Biochemist: The target is a MarR-family DNA-binding transcriptional regulator from Succinivibrio, possibly just one domain of it. The site is a mostly helical surface with a short loop, and the binder is a nanobody, numbered sequentially along its chain.

Target sequence: MKHCIVALSSTLHRFAREFLERQLKENGLKGIVPSHGDILASLYQKQTLTMQELAGRINRTKATTTVLVDKLEKLELVSRVKSEKDSRVYLVSLTEKGKSYEQLFNQIAENMNSRVMNNLTEDEANLLENLLTRAISGFNK

Starting nanobody: QVQLQESGGGLVQAGGSLRLSCAVSGITFSSAIMYWYRQAPGKQRELVAIIFTSGNTNYADSAKGRFTISRDNTKNTVYLQMDNLKPEDTAVYYCNAEEDDENYWGQGTQVTVSS

This is the structural model for those sequences.
Amino acid sequence: MKHCIVALSSTLHRFAREFLERQLKENGLKGIVPSHGDILASLYQKQTLTMQELAGRINRTKATTTVLVDKLEKLELVSRVKSEKDSRVYLVSLTEKGKSYEQLFNQIAENMNSRVMNNLTEDEANLLENLLTRAISGFNK
Amino acid sequence: QVQLQESGGGLVQAGGSLRLSCAVSGITFSSAIMYWYRQAPGKQRELVAIIFTSGNTNYADSAKGRFTISRDNTKNTVYLQMDNLKPEDTAVYYCNAEEDDENYWGQGTQVTVSS
């Protein structure tokens, strides 16, 4: 068998997402799927985004992104307001409750990172990241 | 019938401490995310602390380092230990339970911090 880099990466990603789902459920967040987390992660990085910007960041359609934002708004984690520049555009922002959830999501990310690093040294992890980055860049042209 | 009963409020001098309790019945307490909110006169209700079903906790910036949320699943009770109280902490404190996307609220307990 030749190198299994792509297959192993896909397997790692799937287990990481399953781990995330279990962490969310353990914390009582049974109605939240990983794509909701992707929206929140985007807003933790940039506090306010349009619906179209969110859709692009999470790689989903605008319609799907709207459904995800509707759920987060129902849970009072985000709010929508019309843009002052263009009333046809909605801006999505974190609420106070949504901002406070960042601590939980940071803990979940640390737990996932620890699971991955359990069988790697720091040097091995750094090398793996460098090699994966080089492999990914082979698709840039 | 879901009931949330807060207790432990009262009048205290600045620098003092209080421990709030909220006894919960009518839901599966161990499956509920528990919150403390507060509302000062003329202000909007604001989040103070969260304790998730795992025991993980989050705090508003105004509460960090001074307040501690905890839960006892054998007594179906959530607590808020408030230390080094300031006049700005004067508010009605509300217990909130979130189970399966449903929210239940207590009636509130008054905390008054005198200078």

How do they meet?

Structural biologist: All the structures and binding outcomes here come from computation, not measurement. The binder's CDR1 lies near the target's Gly28, Leu29 and Lys97. CDR2 covers the target's Asn27 and a helix bearing Ser100, Tyr101 and Leu104, while acidic CDR3 residues reach target lysines.

Biochemist: The first trial is T53A. How would you describe its impact on binding?

Structural biologist: Positive, most likely. The binder's Thr53, in CDR2, hydrogen-bonds to the target backbone from Glu26 to Gly28. Alanine gives that up but stays against Asn27 and forms a backbone-to-backbone hydrogen bond with it. A smaller side chain may let the main chains fit together better. This becomes the running best.

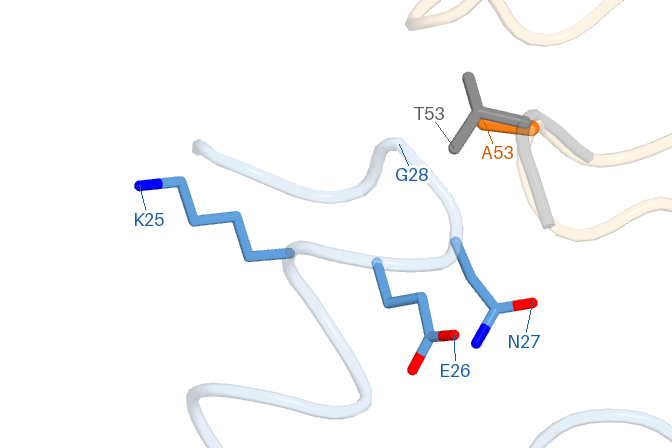
T53A beside the target's Glu26, Asn27 and Gly28, with the old side chain gray, the new one orange and target residues blue. Dashes in these pictures mark polar contacts in a single prediction; the text counts only contacts that most of the models share.

Biochemist: Can S31Q be regarded as beneficial for engaging the target?

Structural biologist: No, it is predicted to be inconsequential. The binder's Ser31, in CDR1, only grazes the target's Gly28 and Lys30. Glutamine reaches far enough to hydrogen-bond to Lys30, but such a bond may gain little over bonding to water. The running best stands.

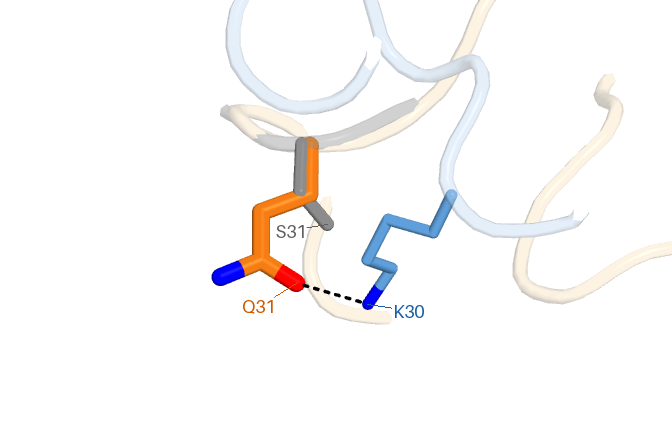
S31Q and the target's Lys30.

Biochemist: Would Y35T, A53P and N58R together leave the nanobody binding any differently from the running best?

Structural biologist: Yes, far more weakly by prediction, with no reliable bound arrangement. Beforehand, the binder's Tyr35 hydrogen-bonds to the target's Lys97 and Tyr101, Ala53 to Asn27, and Asn58 to Ser100 and Gln103. Threonine shortens the reach, proline constrains the backbone and arginine adds bulk and charge. Any could be responsible, and none is kept.

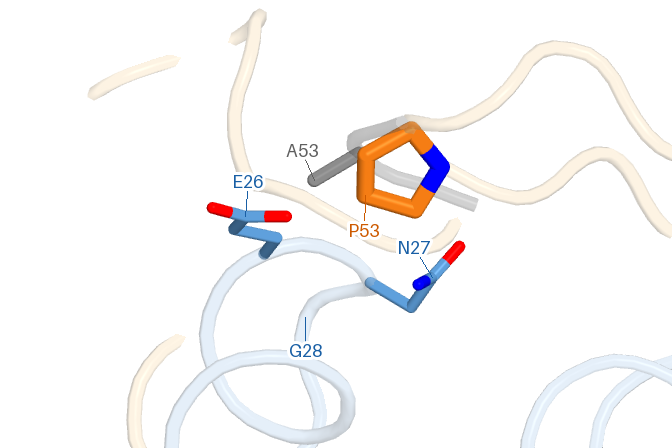
A53P with the target's Glu26, Asn27 and Gly28.

Biochemist: Suppose F52L is introduced. What happens to binding?

Structural biologist: It probably weakens severely. The binder's Phe52, in CDR2, nestles against the target's Asn27, Tyr101 and Leu104, and with leucine no convincing complex emerges. Leucine is also hydrophobic, so I infer that the ring's size and flat shape matter. Phe52 stays.

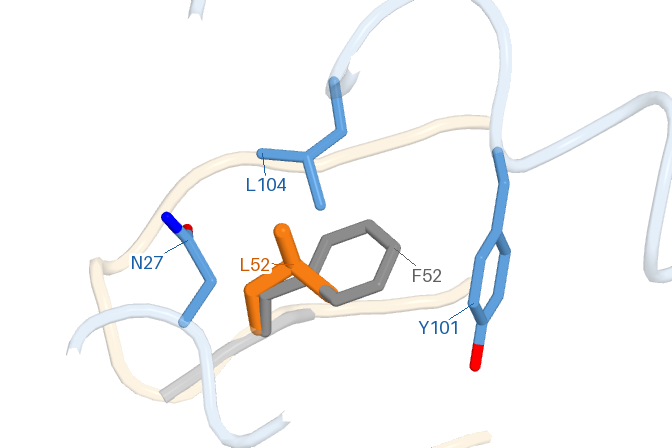
F52L, laid onto the earlier design's pose, with the target's Asn27, Tyr101 and Leu104.

Biochemist: What is the impact of I33R, Y35D and F52L together?

Structural biologist: Strongly negative, most likely, and the binder's placement is uncertain. Its Ile33 normally rests on the target's Gly28 and Leu29, so arginine puts a charge at a nonpolar contact, while aspartate removes the ring that meets Lys97. F52L alone already has this outcome, so we cannot judge the other edits. All are dropped.

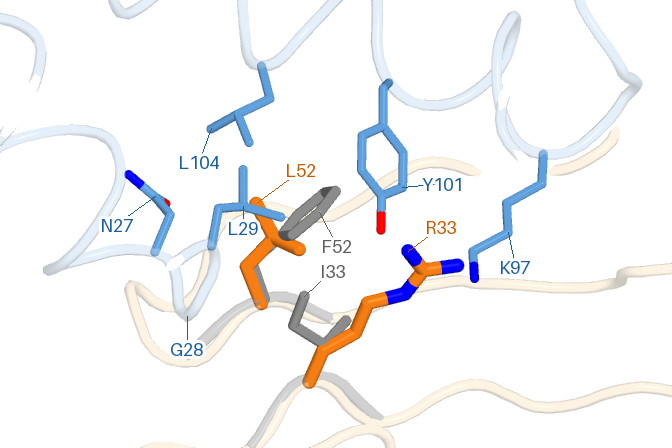
I33R and F52L, laid onto the earlier design's pose, with the target's Asn27, Gly28, Leu29, Lys97, Tyr101 and Leu104.

Biochemist: Can Y35L be considered beneficial?

Structural biologist: No, it is predicted to be detrimental. The binder's Tyr35 lies along the target's Lys97 and hydrogen-bonds to it and to Tyr101. Leucine has no hydroxyl and hardly reaches the lysine. The position seems to need both length and a polar tip, so tyrosine remains.

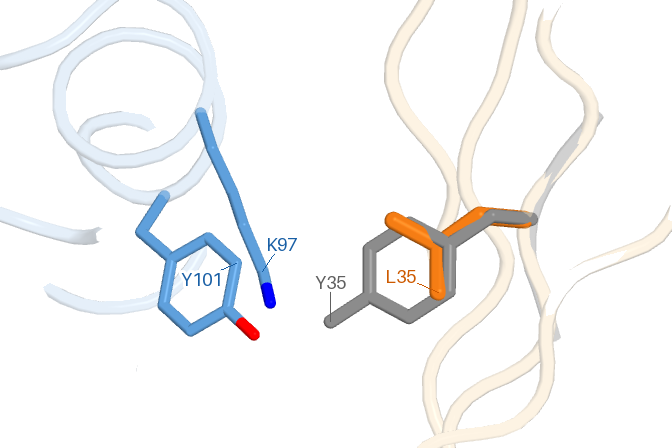
Y35L near the target's Lys97 and Tyr101.

Biochemist: Would N58S make it bind any differently from the running best?

Structural biologist: Yes, more strongly, according to the prediction. Like asparagine, serine at this CDR2 position sits against the target's Ser100 and hydrogen-bonds to its backbone, though the bond to Gln103 disappears. The contacts don't explain the gain; perhaps a compact residue fits more easily beside the helix. The running best now carries T53A and N58S.

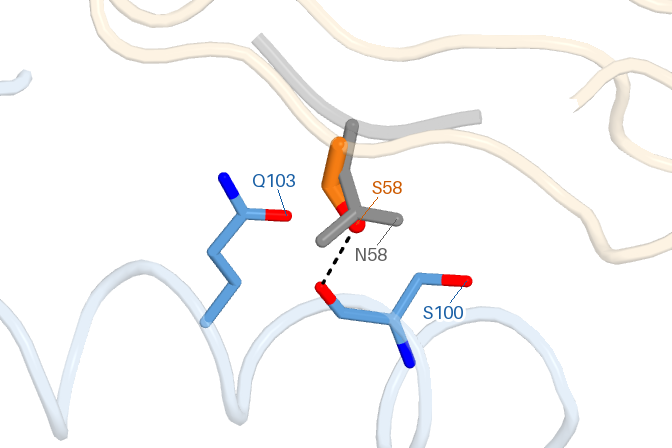
N58S with the target's Ser100 and Gln103.

Biochemist: Suppose we introduce N56F, S58V and E98K. What then?

Structural biologist: Probably little change in binding. In CDR2, Phe56 trades a hydrogen bond to the target's Asn27 for broader contact across Gln103, Leu104 and Gln107. Val58 touches Ser100 and Gln103 but loses the backbone bond. In CDR3, Lys98 forfeits the salt bridge to the target's Lys97 and lies against Leu75, and the binder's Tyr35 also loses its bond to Lys97. Gains and losses may cancel. The set is not adopted.

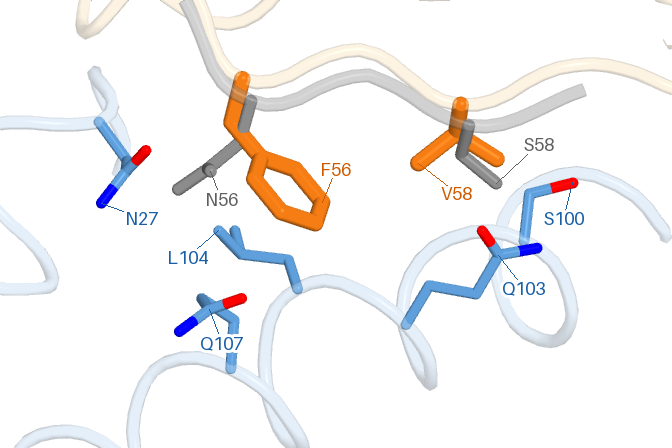
N56F and S58V with the target's Asn27, Ser100, Gln103, Leu104 and Gln107.

Biochemist: How would you describe the effect of I50D?

Structural biologist: Very negative, most likely. The binder's Ile50, in CDR2, leans on the target's Tyr101, and the aspartate variant has no dependable docking position. Replacing a hydrophobic contact with a carboxylate that must shed water is plausibly costly. Isoleucine stays.

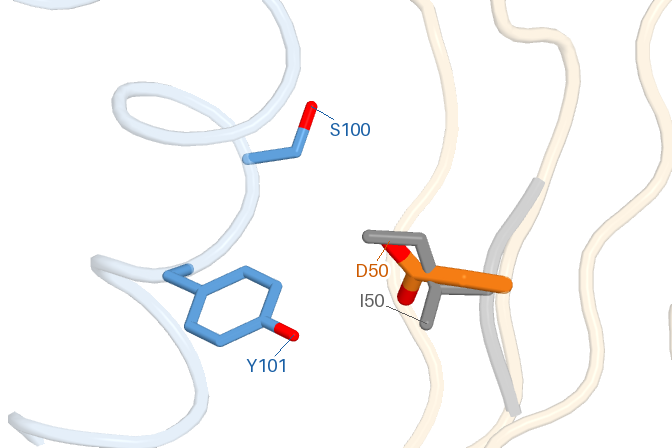
I50D, laid onto the earlier design's pose, with the target's Ser100 and Tyr101.

Biochemist: Can S58L be regarded as helpful for engagement?

Structural biologist: No, it is expected to be highly detrimental. Leucine loses the binder's hydrogen bond to the target's Ser100 backbone and contacts Tyr101 and Gln103 instead. The binder's Asp101 also picks up the target's Lys74, hinting at a shifted fit. Valine lacks that bond too, yet is tolerated in its combination, so leucine's greater bulk may be the trouble. Ser58 is retained.

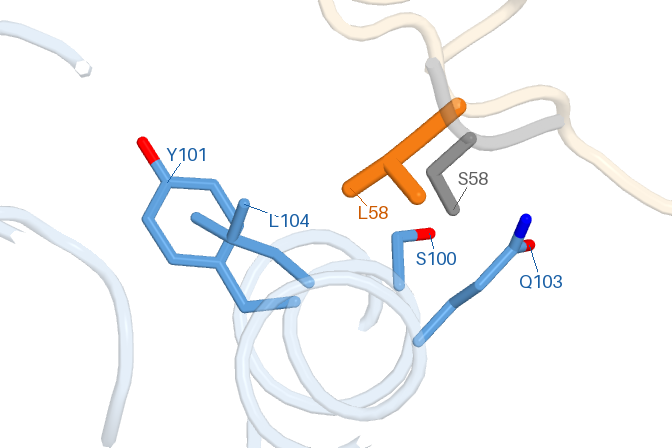
S58L with the target's Ser100, Tyr101, Gln103 and Leu104.

Biochemist: Would F52Q, N56I and T57S change binding relative to the running best?

Structural biologist: Yes, it is modelled as much weaker. Gln52 hydrogen-bonds to the target's Tyr101 and still touches Leu104, but loses Asn27. Ile56 also lets go of Asn27, meeting Leu104 and Gln107, while Ser57 only brushes Gln103, as threonine does. The binder's Ser54 loses its backbone bond to Glu26 and its snug fit against Asn27. Given F52L, I suspect the missing ring, though this trial cannot isolate it. Nothing carries forward.

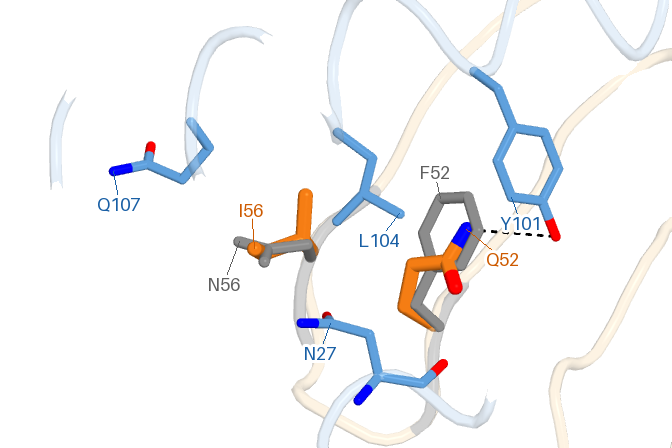
F52Q and N56I with the target's Asn27, Tyr101, Leu104 and Gln107.

Biochemist: Suppose I33P goes in. What happens?

Structural biologist: Binding probably weakens a great deal. Proline at this CDR1 position keeps contact with the target's Gly28 but loses Leu29, which the binder's Phe52 now touches. The binder's Tyr35 loses its hydrogen bond to Lys97, and its Asp100 loses a salt bridge to Lys30. Those wider changes suggest that proline disturbs how the loops are seated. Ile33 stays.

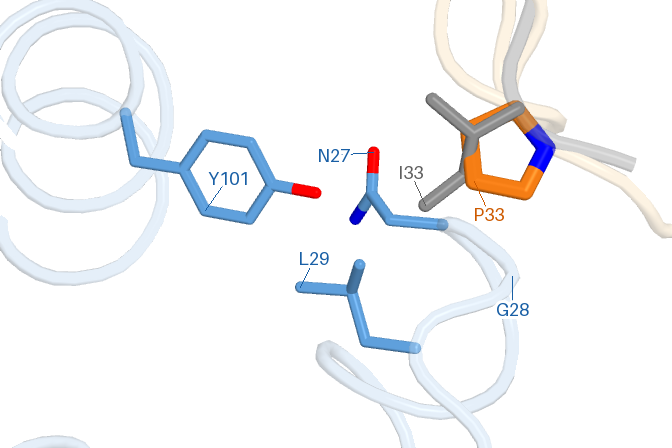
I33P with the target's Asn27, Gly28, Leu29 and Tyr101.

Biochemist: What impact do S54I, T57D and S58L have together?

Structural biologist: A heavily negative one, most likely, with no trustworthy complex. Isoleucine removes the hydroxyl from the binder's Ser54, which hydrogen-bonds to the target's Asn27, and aspartate adds charge where Thr57 skims Gln103. Since S58L is very damaging by itself, their shares are unknown. The running best is unchanged.

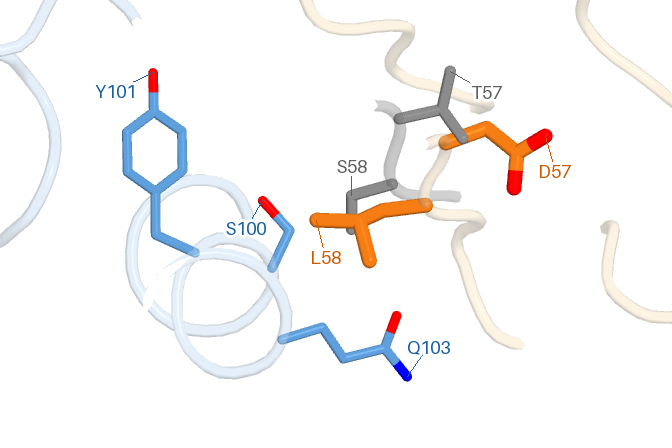
S58L and T57D with the target's Ser100, Tyr101 and Gln103.

Biochemist: Can F52T be seen as beneficial?

Structural biologist: No, it is predicted to be severely detrimental, and the binder finds no clear placement. Threonine is presumably too short to span the target's Asn27, Tyr101 and Leu104. This fits the leucine and glutamine variants, which also lack the ring. Phenylalanine is kept.

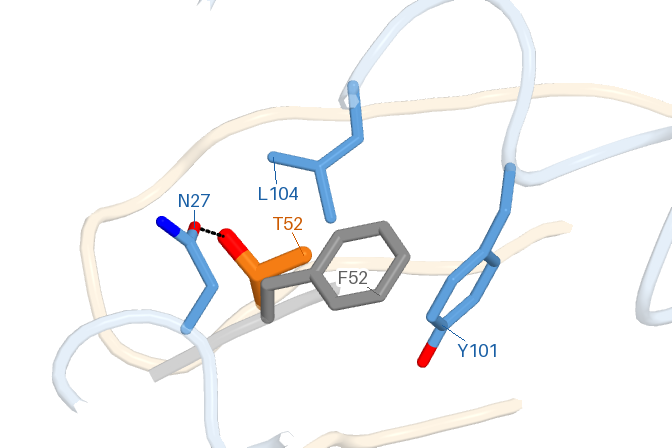
F52T with the target's Asn27, Tyr101 and Leu104.

Biochemist: Would S31D, N56L and E98Q leave it binding any differently?

Structural biologist: Yes, more strongly in the prediction. The binder's Asp31 turns a glancing contact into a salt bridge with the target's Lys30, while Asp100 loses its own bridge to that lysine. Leu56 gives up the hydrogen bond to Asn27 but remains against Leu104, a natural hydrophobic partner. Gln98 holds Lys97 by a hydrogen bond in place of a salt bridge. No single edit can take the credit, and all three join the running best.

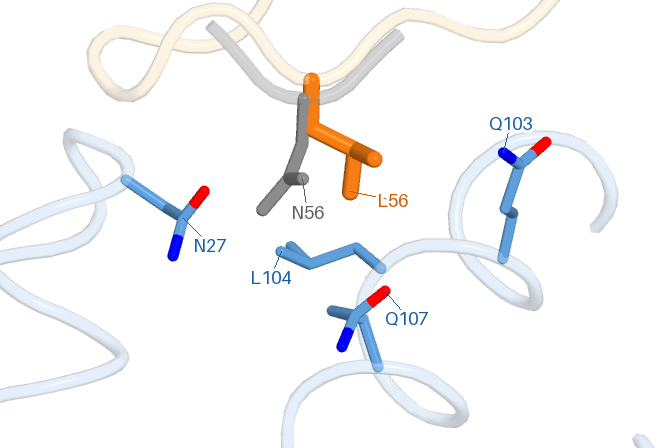
N56L with the target's Asn27, Gln103, Leu104 and Gln107.

Biochemist: Suppose L56N, T57H and E102D are introduced. What becomes of binding?

Structural biologist: It probably weakens. Asn56 regains its hydrogen bond to the target's Asn27 and still meets Leu104. The binder's Thr57 has a backbone hydrogen bond to Gln103 in the running best, whereas histidine makes only faint contact. Position 102, in CDR3, has no steady partner either way, and Asp31 settles closer against the target's Lys30. Losing the leucine or the Gln103 bond could explain the decline, but they aren't separated. These edits are discarded.

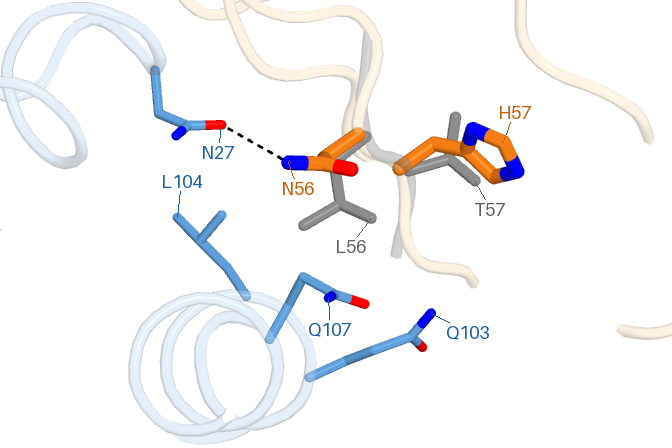
L56N and T57H with the target's Asn27, Gln103, Leu104 and Gln107.

Biochemist: Which design is best overall?

Structural biologist: The one carrying S31D, T53A, N56L, N58S and E98Q. It is predicted to bind far better than the start, with a confidently modelled interface.

Final sequence: QVQLQESGGGLVQAGGSLRLSCAVSGITFSDAIMYWYRQAPGKQRELVAIIFASGLTSYADSAKGRFTISRDNTKNTVYLQMDNLKPEDTAVYYCNAQEDDENYWGQGTQVTVSS

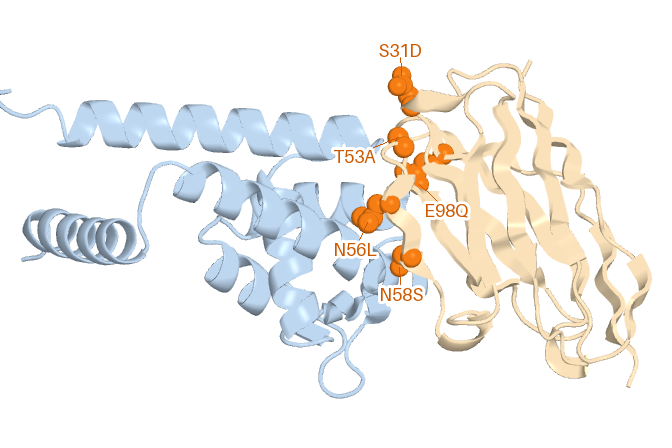
The whole final complex, with the target pale blue, the binder pale orange and side chains that differ from the start as orange spheres.

Biochemist: So what does this target want from a binder?

Structural biologist: The predictions favor a hydrophobic core around the target's Tyr101, Leu104 and Leu29, supplied by the binder's aromatic Phe52 and aliphatic Ile50 and Ile33, with Tyr35 hydrogen-bonding to Lys97 and Tyr101. They favor small residues where CDR2 meets the target backbone: alanine at 53 and serine at 58.

Less firmly, they support the binder's Ser54 against Glu26 and Asn27, Leu56 against Leu104, and Thr57 beside Gln103. Acidic or polar partners appear to suit the target's lysines, with the binder's Asp31 facing Lys30, Gln98 facing Lys97 and Asp101 facing Lys71.

They argue against losing the ring at binder position 52 or the tyrosine at 35, and against aspartate at 50, proline at 33 or a residue as bulky as leucine at 58. An extra hydrogen bond alone is no assurance of better predicted binding.